The target's only phenylalanine lies in the middle of this site, on a helical stretch rich in leucine and alanine. Beside it runs a loop where three prolines lead into four arginines, so a binder here meets greasy and strongly positive surfaces side by side. The protein is a macro domain-containing protein from Actinomycetota; macro domains are best known for binding ADP-ribose.

Target sequence: MKLRTVVGDLAGQPADAVVRVVPPPRRRRTPDDELGLLRAAGPQALAAFTELLALSHPAGLPAGQAVSTTAGTLPARWLLHVAAPQYDVRVDREHLLSAAYRSVLAVADALGARTLALTPIGMTQPYWPLDVATRVALTTLPNTPTRVREATLVVRTPAALDVVAAALAR

The phenylalanine is F49. Around it sit L35, L38, L46, T50, L53 and A54, with two charged neighbours, R39 and E51. The loop holds P23 to P25 and R26 to R29.

The binder is a 75-residue, three-helix minibinder. The model finds no reliable placement for the starting design, so its contacts are unknown.

Starting binder: SDEEYERHEEEAKARHAEIQKEFDAFDPGPSAKEEFKKLLATNNYAANVMEGGEYELALDVLEDVRERFDALVAQ

Predicted complex (target, then binder):
Amino acid sequence: MKLRTVVGDLAGQPADAVVRVVPPPRRRRTPDDELGLLRAAGPQALAAFTELLALSHPAGLPAGQAVSTTAGTLPARWLLHVAAPQYDVRVDREHLLSAAYRSVLAVADALGARTLALTPIGMTQPYWPLDVATRVALTTLPNTPTRVREATLVVRTPAALDVVAAALAR
Amino acid sequence: SDEEYERHEEEAKARHAEIQKEFDAFDPGPSAKEEFKKLLATNNYAANVMEGGEYELALDVLEDVRERFDALVAQ
């Protein structure tokens, strides 16, 4: 799999599938940047996501699992929704973050998606340390058997780009 | 903000309760049964989202339920 990184808005990134994070429960008074992508996909994507969850995962999507819907008005065929595990310094959940990538790739393979666009899972919400989110992305994506040929890691800031680009160069 | 979060919490709880009261009073005909089952499930999903403290998502879900239910009643 070819990995590349860009600074940009994930909502404008063309790909076969765009990946958004479903943040873990018990969120307090923080902006929900991942909801912005679902809203940008439009009301049809929201309706598809909420009906799918209501019928198949009424207790919510378990951490490390992914589901797919229409991408709505996004420049993609599919929107993949992945449940990110909560970060906790006392409890190692990196295996759930790695499982999230494997679930995304399994769903992408089932759809026939060849290209992905995503922010490294956990890098925004639920705010995993930038270096950990980057390392798990760059370890798991290229080492998981898949038909996906290319993943574009989209970050919002030059500082995040510097971290991801440096990790890619190693 | 704290004030914005609390406002969303209050609004989501009020909208969910209002929709549930309307659902309890609604008797779907045969052609509306399947859509109504989906709306019941989606309103229950909104309640679970609210239990997780995700009130902005819950409001988006409840708006979808409101629009679909109003359309169902109107047909």
């Amino acid at each position: 799999m070819k990995l590349r990184t860009v600074v940009g808005d994930l909502a404008g990134q063309p790909a076969d599938a765009v990946v958004r994070v479903v943040p873990p429960p018990r969120r307090r008074r923080t902006p929900d940047d991942e909801l912005g992508l679902l809203r940008a996909a439009g009301p049809q994507a929201l309706a598809a996501f909420t009906e799918l969850l209501a019928l198949s995962h009424p207790a919510g999507l378990p951490a490390g699992q992914a589901v797919s819907t229409t991408a709505g008005t996004l420049p993609a065929r599919w929107l993949l929704h992945v449940a990110a595990p909560q970060y906790d310094v006392r409890v190692d959940r990196e295996h759930l973050l790695s499982a999230a990538y494997r679930s995304v790739l399994a769903v992408a393979d089932a759809l026939g998606a060849r290209t992905l666009a995503l922010t490294p899972i956990g890098m925004t919400q639920p705010y995993w340390p930038l270096d950990v989110a980057t390392r798990v992305a760059l370890t798991t994506l290229p080492n998981t058997p898949t038909r996906v040929r290319e993943a574009t890691l989209v970050v919002r800031t030059p500082a995040a780009l510097d971290v991801v680009a440096a990790a890619l160069a190693r | 903000s704290d004030e914005e979060y609390e406002r969303h919490e209050e609004e989501a709880k009020a909208r969910h309760a209002e929709i549930q009261k309307e659902f309890d009073a609604f008797d779907p005909g045969p052609s509306a049964k399947e859509e109504f089952k989906k709306l019941l499930a989606t309103n229950n999903y909104a309640a679970n989202v609210m239990e997780g403290g995700e009130y902005e998502l819950a409001l988006d879900v409840l708006e979808d339920v409101r629009e679909r239910f109003d359309a169902l009643v109107a047909q």

Every structure and outcome here is computed; none of it has been measured.

## Variant 1: D2E + E6M + L57D + D60N

The starting design is the first template. D2 and E6 lie on the binder's helix 1, L57 and D60 on helix 3. D2E keeps the negative charge, E6M and D60N each remove one, and L57D puts one in place of a greasy side chain. What the old residues touch is unknown.

The variant comes out behind in the prediction, and the template stays. It has no dependable pose either, so no contact explains the result. A charge at 57 may suit a leucine-rich surface poorly, but four mutations share the outcome.

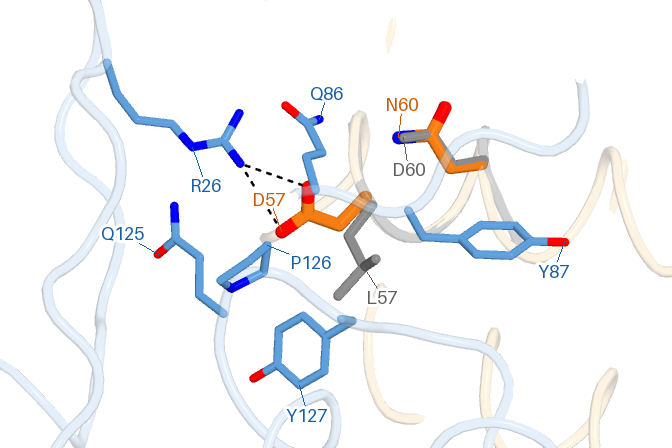
L57D and D60N near the target's R26, Q86, Y87, Q125, P126 and Y127, with old side chains gray, new ones orange, target residues blue, and the old binder laid onto the new pose. Here and below, any dashes link polar atoms that lie close in one sampled model; some don't hold up in repeat predictions, and the text doesn't count them.

## Variant 2: K38N + G53D

K38, on the binder's helix 2, loses its positive charge, and G53, in the loop before helix 3, gains a negative one. Neither has a known contact in the template.

In the prediction this pair also comes out behind, so the template is unchanged. The placement remains uncertain, and the contacts cannot say which mutation matters.

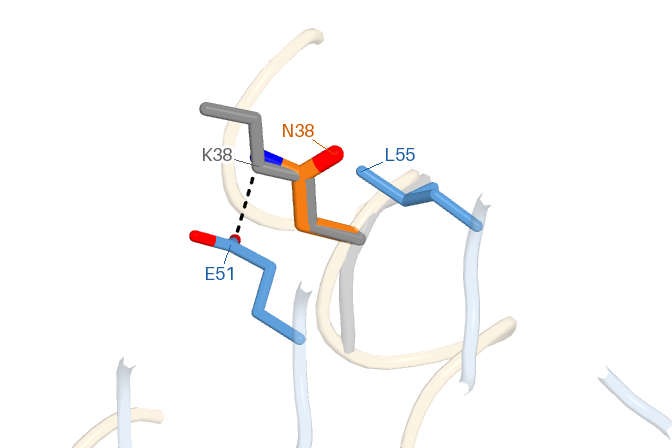
K38N, with the target's E51 and L55.

## Variant 3: Y5F + N48F + G52M + L57Y

Four binder positions become bulkier or greasier: Y5F drops a hydroxyl on helix 1, N48F and G52M enlarge helix 2, and L57Y brings an aromatic ring with a hydroxyl to helix 3. The old contacts are still unknown.

The variant is behind the template in the prediction and is not kept. Again there is no trustworthy pose, so the contacts offer no reason.

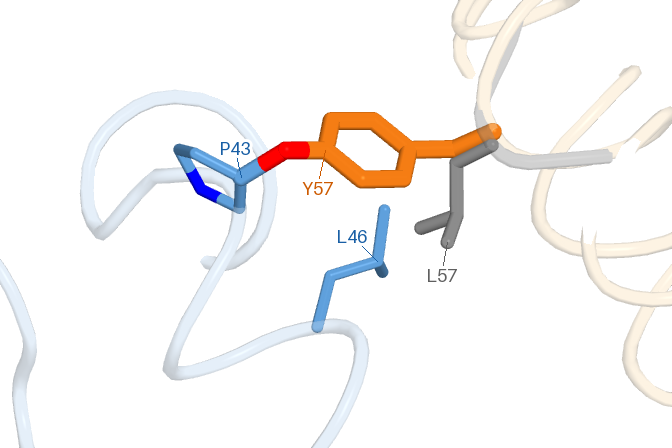
L57Y, with the target's P43 and L46, and the old binder laid onto the new pose.

## Variant 4: T42V + L57F

T42V, on the binder's helix 2, trades a hydroxyl for a methyl group. L57F, on helix 3, trades leucine for a larger aromatic ring. Neither old residue has a known contact.

This variant comes out far ahead in the prediction and becomes the new template. The model now settles on a pose: the binder's V42 rests against the target's E51 and A54, while F57 reaches L35, L38, F49 and T50. Both new side chains are nonpolar, which probably suits this largely greasy patch, though the two mutations are not separated.

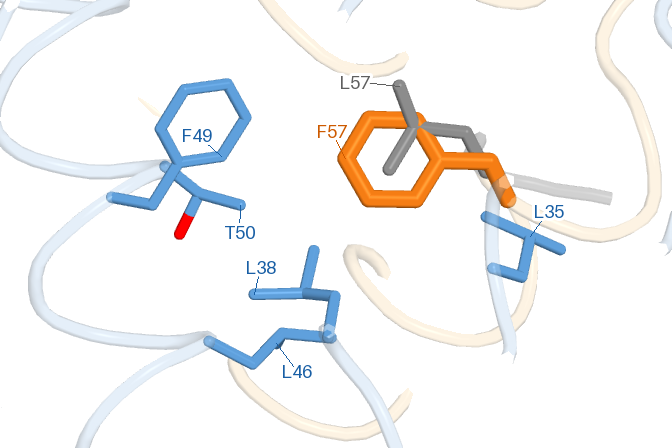
L57F, with the target's L35, L38, L46, F49 and T50.

## Variant 5: V42A + D64E

V42A shortens the side chain that meets the target's E51 and A54. D64E, on the binder's helix 3, lengthens an acid that lies against the target's A47.

The prediction puts this variant far behind, and the template stands. The reliable pose is gone, and both contacts go with it. Alanine offers less nonpolar surface than valine, a likely part of the loss, but D64E may contribute.

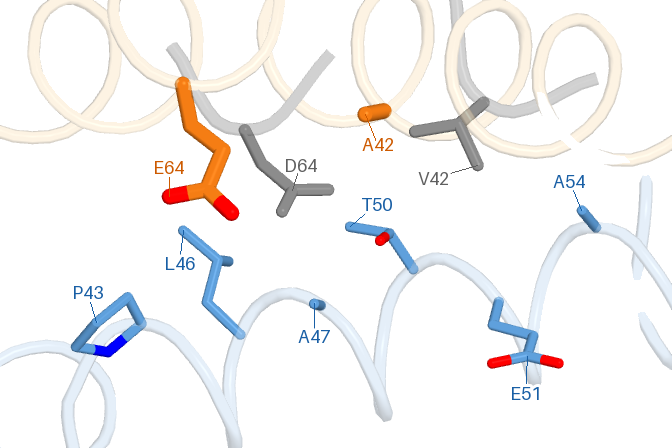
V42A and D64E, with the target's P43, L46, A47, T50, E51 and A54.

## Variant 6: D2Q + Y45F + E51N + G52E

In the template, the binder's D2 forms a salt bridge with the target's R29, and Y45 lies against T50, L53 and A54. The binder's own E51 grazes R26, and G52 brushes R26, R27 and R28. The mutations remove two acids, add one at 52, and take the hydroxyl off Y45.

The variant comes out behind in the prediction; the template remains. F45 keeps all three of tyrosine's contacts, whereas Q2 and N51 hold nothing steadily and E52 shifts to P25. Losing negative charge near the arginines may be part of the cost.

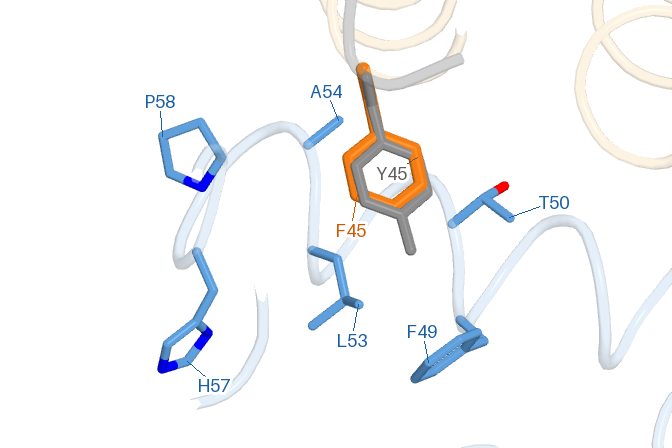
Y45F, with the target's F49, T50, L53, A54, H57 and P58.

## Variant 7: K38R + E54P + E56R + F57L

The binder's K38 pairs with the target's E51, and E54 grazes P23 and T30. E56 forms a salt bridge with R39, though it also sits close to the acidic D32. F57 covers L35, L38, F49 and T50. This variant swaps one base for another, puts proline in the loop, reverses the charge at 56 and returns 57 to leucine.

It falls far behind in the prediction, and the template is kept. R38 preserves the salt bridge, P54 leans on T30, and Y5 gains a side-chain hydrogen bond to the backbone of T30. But L57 keeps only L35, V42 loses A54, and R56 now faces the like-charged R39, even as its backbone hydrogen-bonds to D32. The smaller side chain at 57 and the repulsion at 56 are both plausible causes.

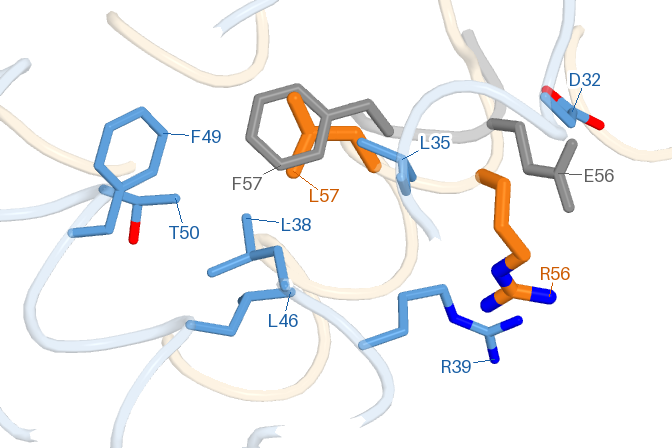
E56R and F57L, with the target's D32, L35, L38, R39, L46, F49 and T50.

## Variant 8: V42A + G52P

V42A appears again, now with G52P near the end of the binder's helix 2. In the template, V42 meets the target's E51 and A54, and G52 brushes R26, R27 and R28.

The variant is far behind in the prediction, so the template does not change. Neither residue keeps a dependable position. Proline fits poorly within a helix, and alanine is smaller than valine; either could contribute.

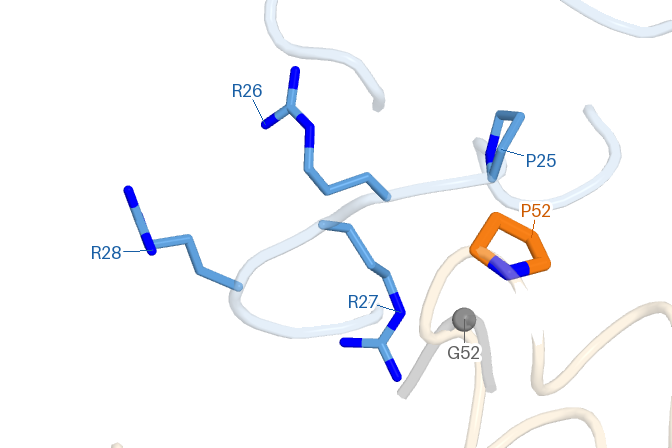
G52P, with the target's P25, R26, R27 and R28.

## Variant 9: E54Q + V61T

E54Q neutralizes a loop residue that only grazes the target's P23 and T30. V61T, on the binder's helix 3, makes a side chain lying against T50 more polar.

In the prediction the variant comes out ahead, and it becomes the template. Q54's side chain now hydrogen-bonds to the backbone of P23 and P24, and T61 still meets T50. Elsewhere, Y45 adds P58, and the backbones of G52 and R26 hydrogen-bond. The neutral amide at 54 may suit the proline loop, though V61T is not ruled out as a contributor.

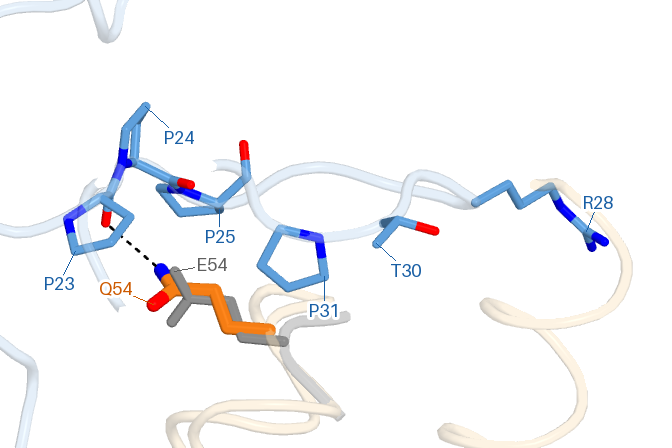
E54Q, with the target's P23, P24, P25, R28, T30 and P31.

## Variant 10: D2E + A32G

The binder's D2 now only grazes the target's R28, and A32, on helix 2, touches nothing steadily. D2E lengthens the acid; A32G removes a methyl group.

The two designs come out about level in the prediction, and the template stays. E2 gains a salt bridge with R29, but Y5 loses its contact with R28, so the exchange may roughly cancel.

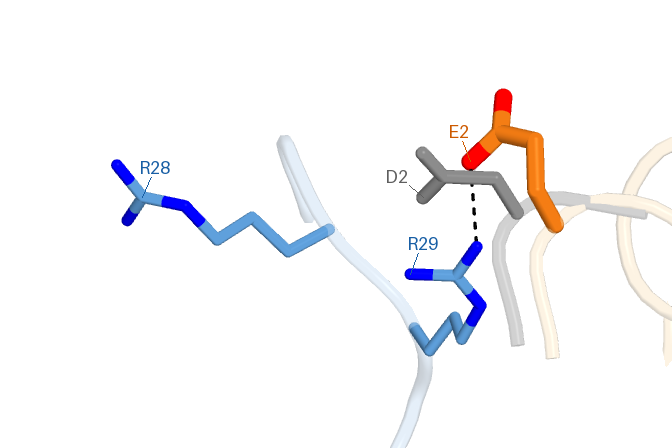
D2E, with the target's R28 and R29.

## Variant 11: D2E + E34D

D2E returns, this time with E34D on the binder's helix 2. D2 grazes the target's R28, while E34 has no steady contact. Both mutations keep their charge.

Here too the prediction shows next to no difference, and the template is retained. E2 finds no lasting partner this time, and Y5 again loses R28. Keeping the charge at both positions may be why so little changes.

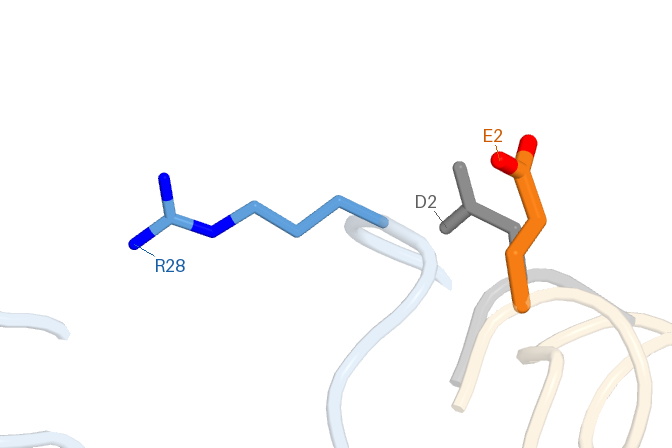
D2E, with the target's R28.

## Variant 12: D27K + S31A + D64S + E67A

Three of these binder residues, D27 in a loop, S31 on helix 2 and E67 on helix 3, have no steady contact with the target. D64 lies against A47. The set removes three acids and adds a lysine.

The variant comes out far ahead in the prediction and is the new template. Yet S64 only skims L46 and A47, and the other three still touch nothing steadily. Taking a charge away from alanine might help, but the contacts leave most of this large gain unexplained.

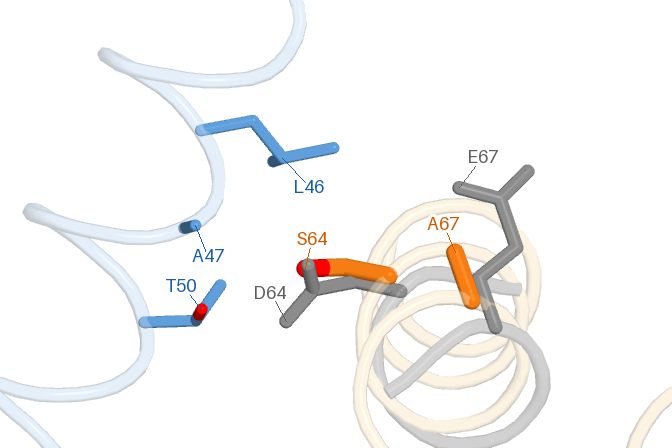
D64S and E67A, with the target's L46, A47 and T50.

## Variant 13: Q20K + A41K + Q54E + R68K

The binder's Q20 has no steady contact, and A41 skims the target's A54 and L55. Q54 rests on P25, and R68 forms a salt bridge with E51. Two lysines are added, 54 becomes acidic again, and R68 changes to another base.

The prediction places the variant far behind, leaving the template in place. K41 lies against L55, E54 keeps P25, and E56 gains a salt bridge with R39. K68, however, only skims A47 and E51. Losing that salt bridge is a plausible cost, but the four mutations cannot be separated.

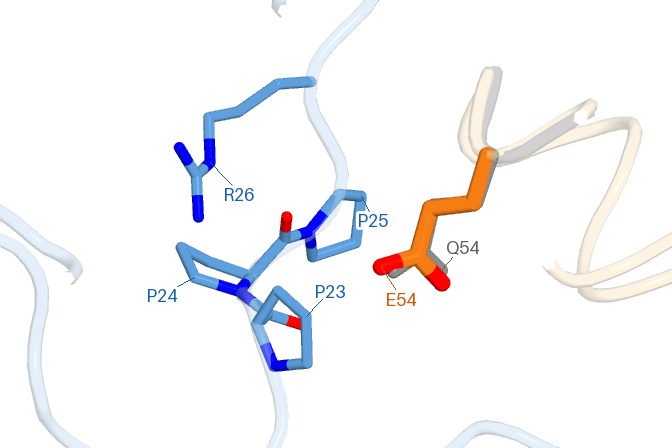
Q54E, with the target's P23, P24, P25 and R26.

## Variant 14: Y5F + G53S

The binder's Y5 lies against the target's R29, and G53 skims R26. Y5F removes a hydroxyl, while G53S adds a small polar side chain.

Nothing much separates variant and template in the prediction, and the template is kept. Both contacts survive. The aromatic ring, which F5 retains, probably matters more here than the hydroxyl.

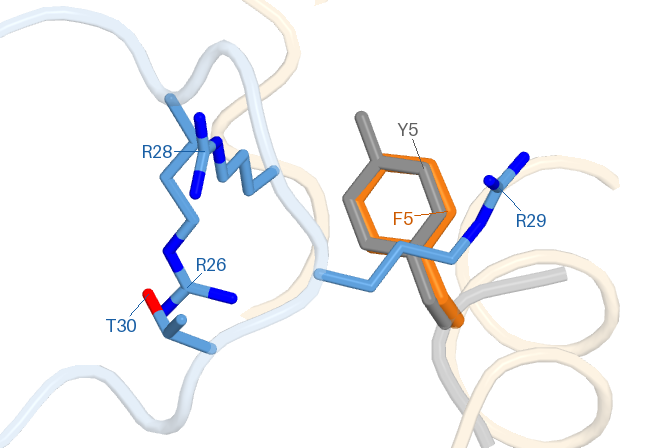
Y5F, with the target's R26, R28, R29 and T30.

## Variant 15: N48Q + Q54V

The side chain of the binder's N48 hydrogen-bonds to the backbone of the target's P58, and Q54 rests on P25. N48Q lengthens an amide; Q54V replaces one with a nonpolar side chain.

This variant comes out behind in the prediction and is dropped. Q48 only skims P58, and V54 leaves P25 for a slight touch on T30. The weaker contacts fit the result, and the lost polar group at 54 may play a part.

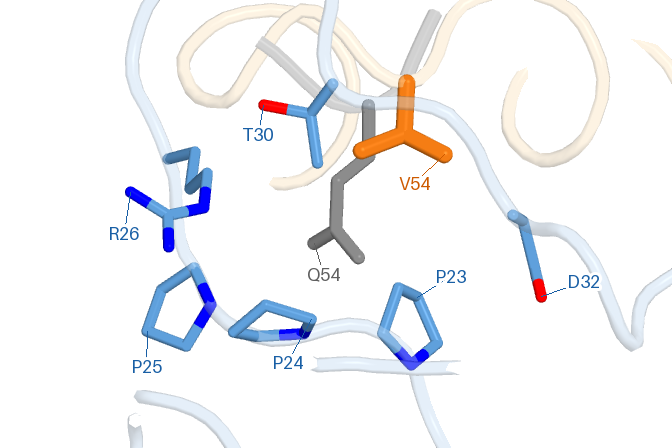
Q54V, with the target's P23, P24, P25, R26, T30 and D32.

## Variant 16: D2S + A41E + Y45E + E56N

The binder's D2 grazes the target's R29, and A41 skims A54 and L55. Y45 covers T50, L53, A54 and P58, while E56 lightly touches D32, L35 and R39. Two acids become neutral, and two new ones appear on helix 2.

The variant comes out far behind in the prediction, and the template stands. No reliable pose remains. A charged side chain in place of Y45's ring probably fits this mostly nonpolar surface badly, though the other mutations may add to the loss.

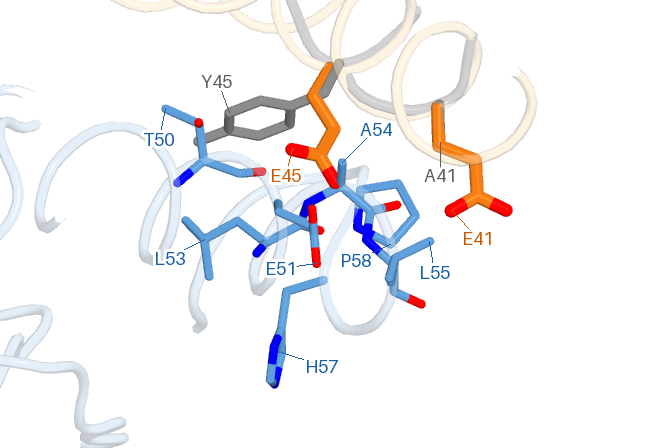
A41E and Y45E, with the target's T50, E51, L53, A54, L55, H57 and P58, and the variant laid onto the earlier design's pose.

## The final design

The best design is the template set by variant 12. It carries T42V, L57F, E54Q, V61T, D27K, S31A, D64S and E67A, and it comes out far ahead of the start in the prediction.

Final binder: SDEEYERHEEEAKARHAEIQKEFDAFKPGPAAKEEFKKLLAVNNYAANVMEGGQYEFALDTLESVRARFDALVAQ

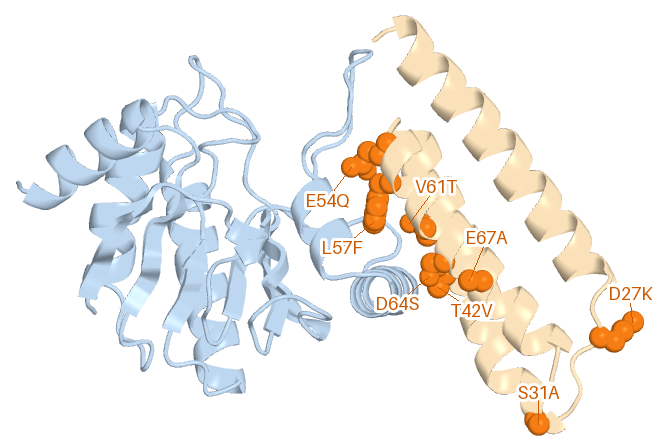
The whole final complex, with the target pale blue, the binder pale orange, and side chains that differ from the start as orange spheres.

## What this target wants from a binder

The predictions favor a nonpolar core on the binder's helices 2 and 3. Phenylalanine at 57 reaches L35, F49 and T50; leucine, aspartate and tyrosine there all belong to weaker designs. Valine at 42 covers T50, E51 and A54, and both variants with alanine lose the pose. At 45 an aromatic ring looks important: phenylalanine keeps tyrosine's contacts, while glutamate appears in a variant that loses its pose.

Charges seem to work best when matched around that core. K38 and R68 pair with the target's E51, and D60 pairs with R39. Arginine at 38 keeps its salt bridge, but lysine at 68 does not. Reversing the charge at 56 sets like against like at R39.

At the edges, N48 suits the backbone of P58, and glutamine at 54 sits well on the proline loop, where glutamate, valine and proline all occur in weaker variants. An aromatic ring at 5 rests on R29, with or without its hydroxyl. Glycine at 52 lets the backbone meet R26, and proline there is best avoided.

Most of these mutations were tried in company, so the lessons about single positions remain tentative. The large gain of variant 12, made mostly away from the target, is a reminder that visible contacts do not explain everything.